Mutating a nanobody against a RelE/ParE family toxin

The target is a RelE/ParE family toxin from a type II toxin-antitoxin system of Oribacterium parvum. Its binding site combines a helical face with a neighboring stretch of strand.

Target sequence: MTSNYQYNFTKKVETDLDEILSYISIELSNPDAAASFLKDLQAVLASICSVPKIGRIVDNEFLPNREIRKSLVGNYVLYYLPDIKEKRIYVLRILYGRRNLDELVREINHF

Starting nanobody: DVQLVESGGGLVQPGGSLRLSCAASESTFGSYPYAWYRQGPGEQRELVAVILTNGVKIYADSVKGRFTISRDNAKNMVYLLMSNLRPEDTAVYYCNRFGRKPWGQGTQVTVSS

Backbone model:
Amino acid sequence: MTSNYQYNFTKKVETDLDEILSYISIELSNPDAAASFLKDLQAVLASICSVPKIGRIVDNEFLPNREIRKSLVGNYVLYYLPDIKEKRIYVLRILYGRRNLDELVREINHF
Amino acid sequence: DVQLVESGGGLVQPGGSLRLSCAASESTFGSYPYAWYRQGPGEQRELVAVILTNGVKIYADSVKGRFTISRDNAKNMVYLLMSNLRPEDTAVYYCNRFGRKPWGQGTQVTVSS
Repeated sequence: MTSNYQYNFTKKVETDLDEILSYISIELSNPDAAASFLKDLQAVLASICSVPKIGRIVDNEFLPNREIRKSLVGNYVLYYLPDIKEKRIYVLRILYGRRNLDELVREINHF
Repeated sequence: DVQLVESGGGLVQPGGSLRLSCAASESTFGSYPYAWYRQGPGEQRELVAVILTNGVKIYADSVKGRFTISRDNAKNMVYLLMSNLRPEDTAVYYCNRFGRKPWGQGTQVTVSS
């Protein structure tokens, strides 16, 4: 049985994606890889929307009582928060590897 | 919230062309990437093309070489030029900022002989 969740990107994620896709397309001179990244991202988001708890819980003692999860998209980590009440997936950040987790913690606690 | 209005759809024969338009109400239009999505009957909404803030264009494999995304920051417009249309391109087409709510009503493209 699949869930009927919908995802929302934050403004920060729009910036993340703009930077990631620009980097792959221009700095790596690999527009085909940028298209593959988008295809993979769409597939990962579809899986999360079908099974909201499919991603691993982020194990960080400084996070509040939120169930923040992560999934991989290529070499990037997609951080998200399921909202069971509203049946929404809030995509919080897309970051290379596991860098800048402290910044993610601050953004969520500020939220 | 961004208000996005799609237009330019219609009925076209296979091999034909259409240009879709997307009017954005946001005053900071040039600071954001935009995308075209489509949803066929009974299908999930899928990404078709993206135009980044720096003008880089990225396409799904199914439309590469046939569709061109563009933007006019002076007019707050995003376009999708569709060429060599096929029946499988039949869908409602939506303009959006990477899937942010709300979605517009979309514009229907029907490719049929």

Every structure and effect on binding here is computed, based on how a prediction rates the interface, and none is measured. Numbering is sequential along each chain and follows no antibody scheme.

The target's helices offer a hydrophobic patch around Leu17, Leu21 and Leu38, bordered by acidic Glu14 and Asp18, while the strand contributes Gln6 through Phe9. The starting nanobody lays CDR2 and part of its framework on the helices and reaches the strand with CDR3. Each step mutates the current lead, meaning the best nanobody so far.

Q: What does p.Ile58Val + p.Arg97Asp do to the starting design?

A: It ranks far worse and cannot be placed reliably on the target. In the starting nanobody, Ile58 of CDR2 nestles among target Leu21, Ala34, Ala35 and Leu38, and Arg97 of CDR3 forms a salt bridge with target Glu14. Valine may underfill the patch and aspartate may repel Glu14, but their effects cannot be separated.

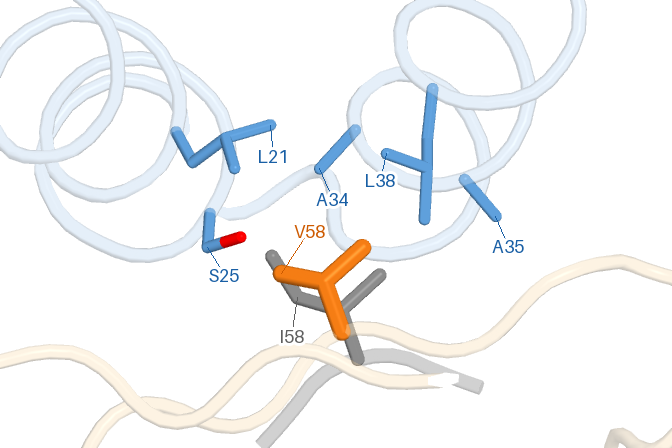
The p.Ile58Val site, with the old side chain in gray, the new one in orange and target Leu21, Ser25, Ala34, Ala35 and Leu38 in blue. In every panel, a dashed line is a polar contact in that particular model; only those that persist from model to model count as bonds in the text.

Q: How does p.Thr53Asn + p.Arg100Lys fare?

A: Computed binding falls sharply, again without a trustworthy pose. The current lead uses Thr53 in CDR2 to hydrogen bond with target Asp18, and Arg100 in CDR3 to rest on target Phe9 and pair with Glu14. The mutations preserve polarity and charge, so side-chain shape probably matters at one or both positions.

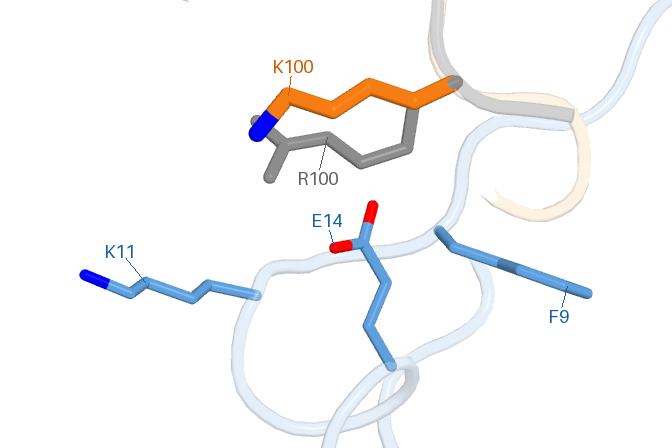
The p.Arg100Lys mutation beside target Phe9, Lys11 and Glu14.

Q: What about p.Gly99Leu + p.Arg100Gln, both in CDR3?

A: The predicted effect is negative. Where glycine only grazes target Tyr7, Leu99 makes a backbone hydrogen bond to it and also contacts Phe9 and Leu41. Gln100 trades the salt bridge with target Glu14 for a hydrogen bond and leaves Phe9. Hydrogen bonds to target Lys11 and Gln42 also disappear, so the losses may outweigh the added packing.

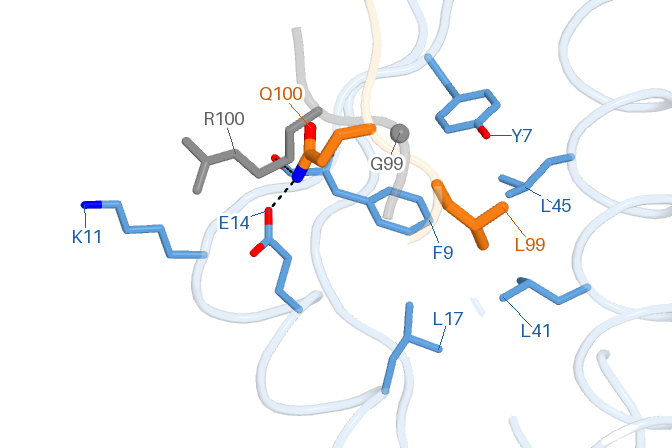
The p.Gly99Leu + p.Arg100Gln pair with target Tyr7, Phe9, Glu14 and Leu41.

Q: Where does p.Phe98Met + p.Lys101Phe rank?

A: About level with the current lead, which stays. In CDR3, Met98 retains phenylalanine's contacts with target Phe9 and Leu17 but loses Leu21. Phe101 removes a positive charge near target Arg88 while giving up a hydrogen bond to Gln6. Relief from repulsion may offset the lost contacts.

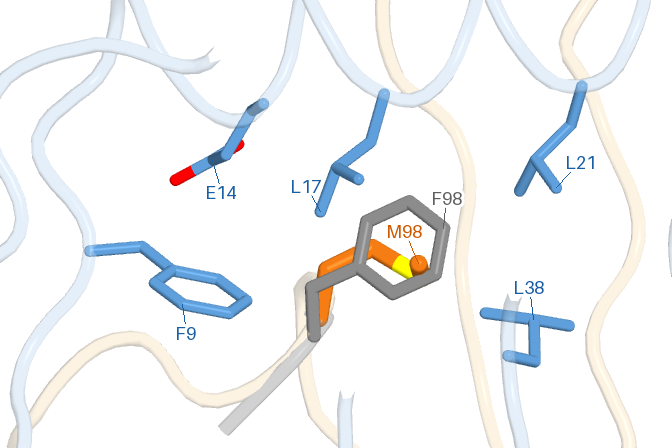
The p.Phe98Met mutation among target Phe9, Leu17, Leu21 and Leu38.

Q: What happens with p.Pro33Ile + p.Arg100Gln?

A: Computed binding goes up, and this becomes the current lead. In CDR1, Ile33 settles against target Leu17 and Asp18, where proline hardly reaches the helix. Gln100 again hydrogen bonds to target Glu14, but now also lies along Tyr7, Asn8 and Phe9 and bonds to the Phe9 backbone. The same glutamine ranks worse when paired with Leu99, so its fit seems to depend on its surroundings.

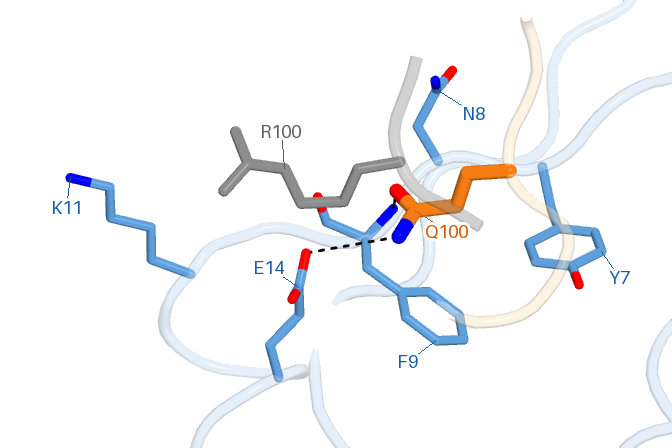
The p.Arg100Gln mutation with target Tyr7, Asn8, Phe9 and Glu14.

Q: What is the effect of p.Thr53Lys + p.Arg97Ser?

A: The pair ranks worse. Lys53 keeps the backbone hydrogen bond to target Asp18 but lacks the one from threonine's hydroxyl. Ser97 offers target Glu14 a hydrogen bond in place of a salt bridge. Either change could loosen the modelled hold on the acidic border.

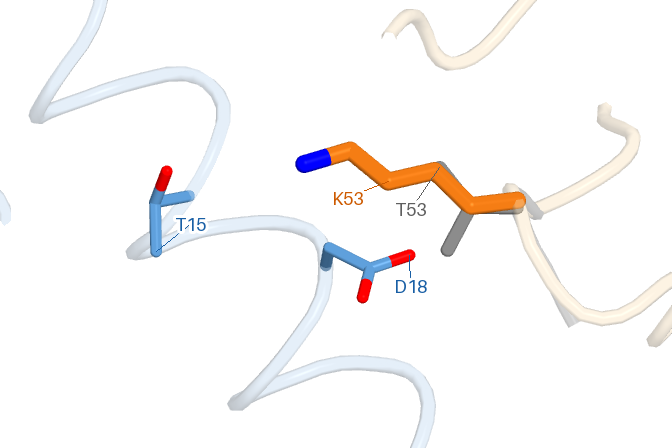
The p.Thr53Lys mutation next to target Thr15 and Asp18.

Q: How does p.Lys101Pro do on its own?

A: It ranks better and is carried forward. Both residues touch target Gln6, so the local contact does not explain the gain. Elsewhere, binder Ile33 adds a backbone hydrogen bond to target Glu14 and binder Leu52 meets target Asp18, while binder Phe98 leaves target Leu17. Proline may steady CDR3 in a useful shape.

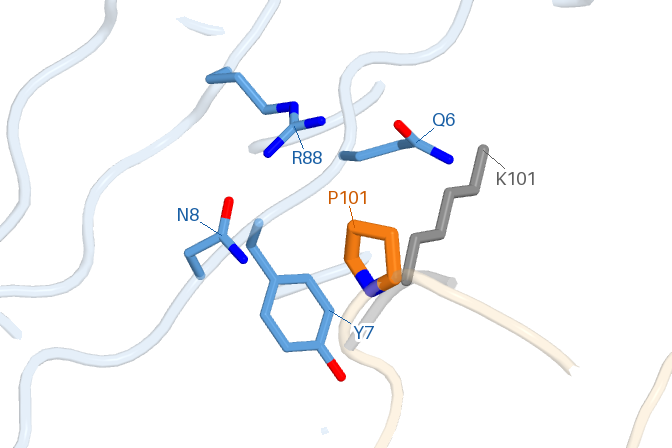
The p.Lys101Pro mutation near target Gln6, Tyr7, Asn8 and Arg88.

Q: What follows from p.Leu52Lys + p.Gly99Val?

A: The predicted effect is strongly negative, and no dependable pose emerges. Leu52 of CDR2 normally lies against target Asp18 and Leu21. A charged lysine may sit poorly by that leucine despite the nearby acid, or branched valine may strain CDR3 where glycine allows it to bend.

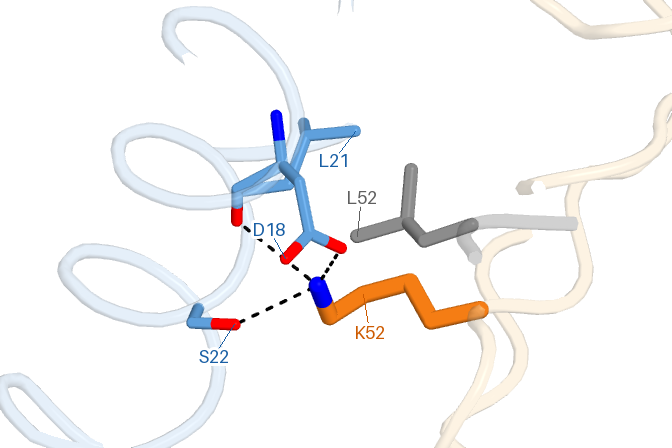
The p.Leu52Lys mutation facing target Asp18, Leu21 and Ser22.

Q: How does p.Ile33Arg + p.Leu52Trp compare?

A: It ranks far worse. Arg33 exchanges contact with target Leu17 for salt bridges to Glu14 and Asp18, and Trp52 spreads over target Leu17, Leu21 and Leu38. However, binder Leu47 and Val50 come off target Leu38, and binder Thr53 loses its backbone bond to Asp18. The larger side chains appear to displace their neighbors.

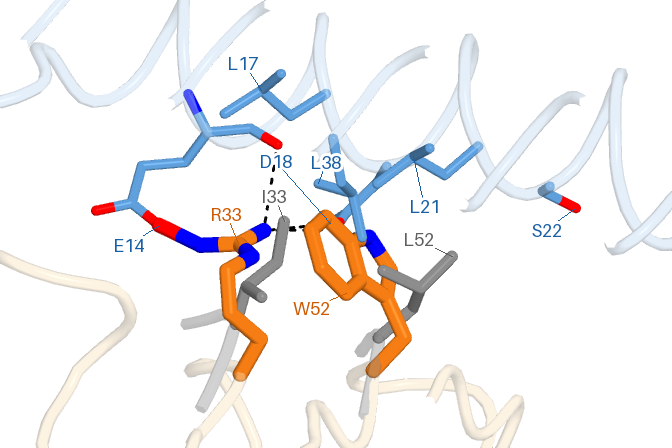
The p.Ile33Arg + p.Leu52Trp pair with target Glu14, Leu17, Asp18, Leu21 and Leu38.

Q: What does p.Gln100Leu do?

A: Computed binding goes down steeply. Leucine is close to glutamine in size, but its side chain cannot hydrogen bond to target Glu14 or the Phe9 backbone, and it only skims Tyr7 through Phe9. Because this mutation comes alone, it is good evidence that polar contacts at position 100 help seat CDR3.

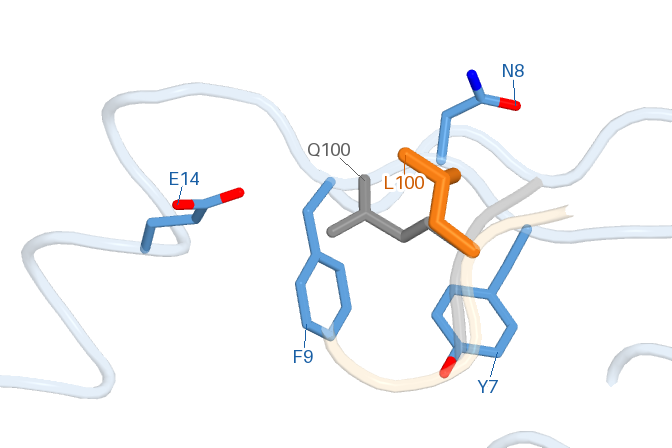
The p.Gln100Leu mutation alongside target Tyr7, Asn8, Phe9 and Glu14.

Q: And p.Leu52Phe + p.Phe98Trp?

A: This ranks much worse. Phe52 keeps target Leu21 but loses Asp18. Trp98 preserves the contacts with target Tyr7, Phe9, Leu38 and Leu41 and adds Leu17 and Leu21. The contacts do not account for so large a drop, though crowding by the bigger side chains is possible.

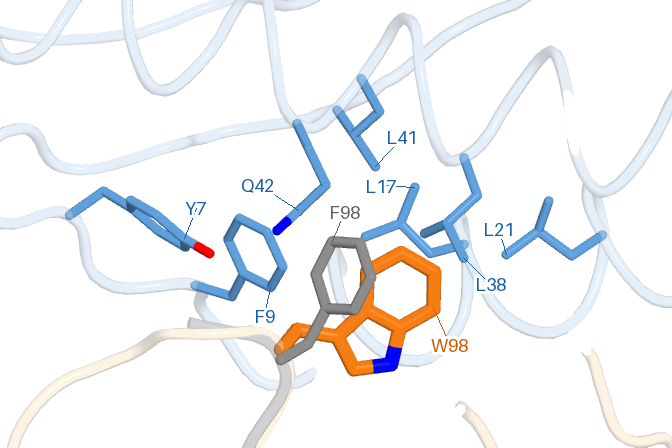
The p.Phe98Trp mutation amid target Tyr7, Phe9, Leu17, Leu21, Leu38 and Leu41.

Q: What comes of p.Tyr32Lys + p.Ile58Arg?

A: A large fall in computed binding. Lys32 in CDR1 touches target Glu14, as tyrosine does. Arg58 finds a hydrogen bond to target Ser25 but abandons Leu21, Ala34 and Ala35, and the binder's framework Lys64 loses its salt bridge to target Asp32. Disrupted hydrophobic packing around position 58 looks the likelier cause.

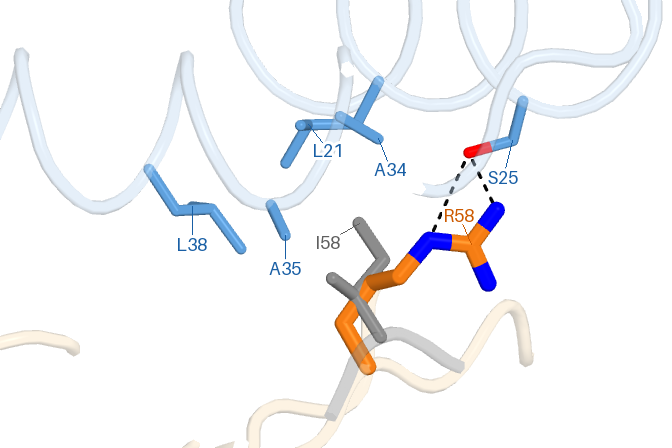
The p.Ile58Arg mutation with target Leu21, Ser25, Ala34, Ala35 and Leu38.

Q: How does the design respond to p.Gly99Lys + p.Gln100Glu?

A: It ranks far below the current lead. Lys99 gains contact with target Phe9, but Glu100 loses glutamine's hydrogen bonds and retains only the contact with target Tyr7. Binder Phe98 also loses its backbone bond to Tyr7. Glutamate lacks the amide's hydrogen bond donor and shares the charge of target Glu14, which plausibly contributes.

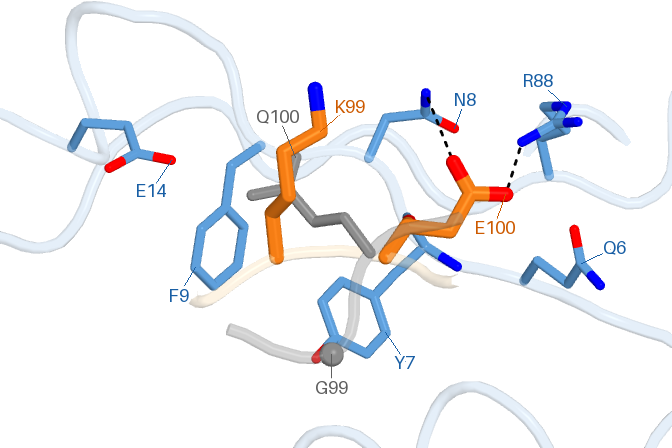
The p.Gly99Lys + p.Gln100Glu pair near target Tyr7, Asn8, Phe9 and Glu14.

Q: Where does p.Gly99Phe + p.Pro101Lys land?

A: The predicted effect is negative. Phe99 reaches target Tyr7, Phe9, Leu41, Gln42 and Leu45 and makes a backbone bond to Tyr7, while binder Phe98 and Ile33 lose their backbone bonds to the target. Lys101 scarcely meets target Gln6. Undoing the earlier proline gain could explain the result, so Phe99 cannot be judged separately.

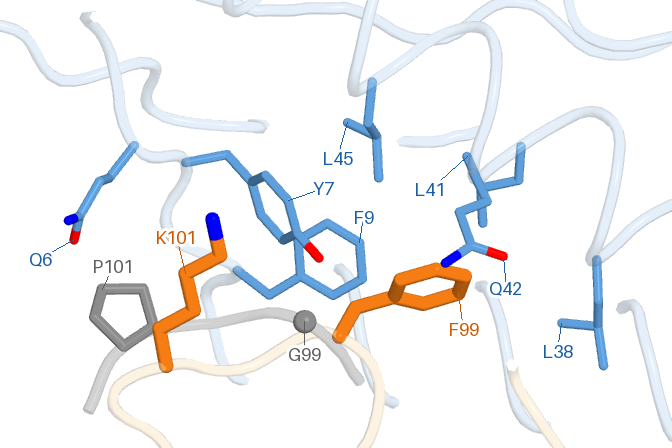
The p.Gly99Phe + p.Pro101Lys pair with target Gln6, Tyr7, Phe9, Leu41, Gln42 and Leu45.

Q: What is the result of p.Asn54Gly + p.Phe98Leu?

A: The predicted effect is positive, and both mutations join the current lead. Gly54 in CDR2 gives up a hydrogen bond to target Ser22. Leu98 keeps target Phe9 and the backbone bond to Tyr7 but releases Leu38 and Leu41. These losses do not explain the improvement; perhaps glycine eases the CDR2 turn or leucine fits with less strain.

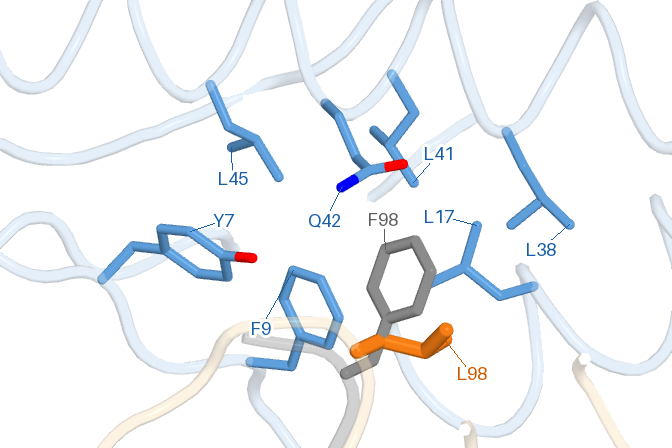
The p.Phe98Leu mutation among target Tyr7, Phe9, Leu38 and Leu41.

Q: How does p.Tyr32His fare?

A: Computed binding is essentially unchanged, and tyrosine stays. His32 remains against target Glu14 and adds a hydrogen bond to it, as does the backbone of binder Ile33. Binder Gln100 loses its own bond to that glutamate, so the changes may amount to an exchange of partners.

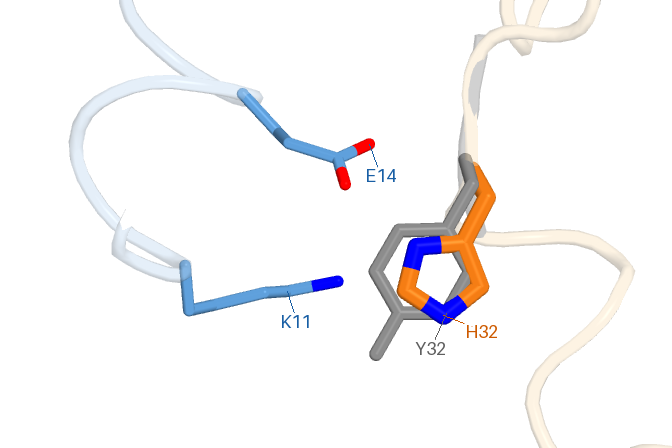
The p.Tyr32His mutation beside target Lys11 and Glu14.

Q: What does p.Tyr32Lys do by itself?

A: It ranks about the same and is not kept. Lysine maintains the contact with target Glu14, although binder Arg97 loses its salt bridge there. The lead has changed since the step that paired this mutation with p.Ile58Arg, but the neutral result points to Arg58 as the main cause of that drop.

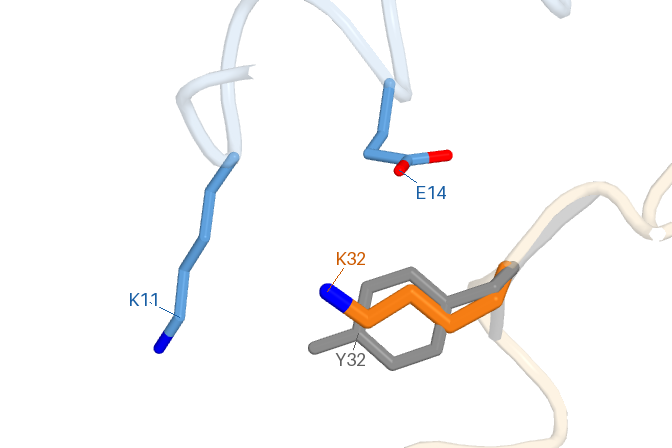
The p.Tyr32Lys mutation beside target Lys11 and Glu14.

Q: What about p.Ile33Met?

A: The predicted effect is neutral, so isoleucine remains. Methionine covers target Leu17 and Asp18 as before and extends to Glu14, suggesting that either hydrophobic side chain fills this space adequately.

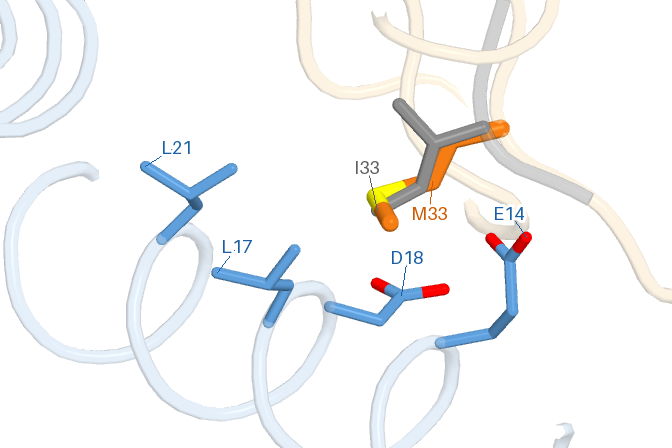
The p.Ile33Met mutation against target Glu14, Leu17, Asp18 and Leu21.

The best design overall carries p.Pro33Ile + p.Asn54Gly + p.Phe98Leu + p.Arg100Gln + p.Lys101Pro. It ranks far better than the starting nanobody, and its interface is predicted with confidence.

Final nanobody: DVQLVESGGGLVQPGGSLRLSCAASESTFGSYIYAWYRQGPGEQRELVAVILTGGVKIYADSVKGRFTISRDNAKNMVYLLMSNLRPEDTAVYYCNRLGQPPWGQGTQVTVSS

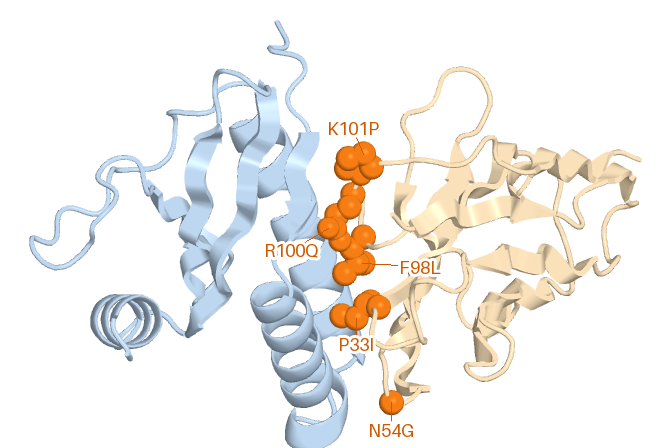
The whole final complex, with the target in pale blue, the nanobody in pale orange and the side chains that differ from the start as orange spheres.

On this target's helices, the predictions favor medium-sized hydrophobic side chains: binder Ile33 or Met33 on target Leu17, binder Leu52 and Ile58 around target Leu21, and binder Leu47 and Val50 on target Leu38. At the edges, the best design keeps polar partners for the acids, with binder Thr53, Arg97 and Lys64 meeting target Asp18, Glu14 and Asp32, respectively. Binder position 32 accepts tyrosine, histidine or lysine.

Along the strand, the clearest predicted preferences are binder Gln100, whose amide links the target's Phe9 backbone and Glu14, and binder Pro101. Leu98 and Gly54 are favored as a pair. The predictions argue against leucine at 100 and, on the weaker evidence of paired mutations, against acids at 97 or 100, charge or extra bulk at 52 or 58, and replacing Thr53 or Gly99. They tend to reward a binder that fits the existing site closely over one that adds contacts with larger side chains.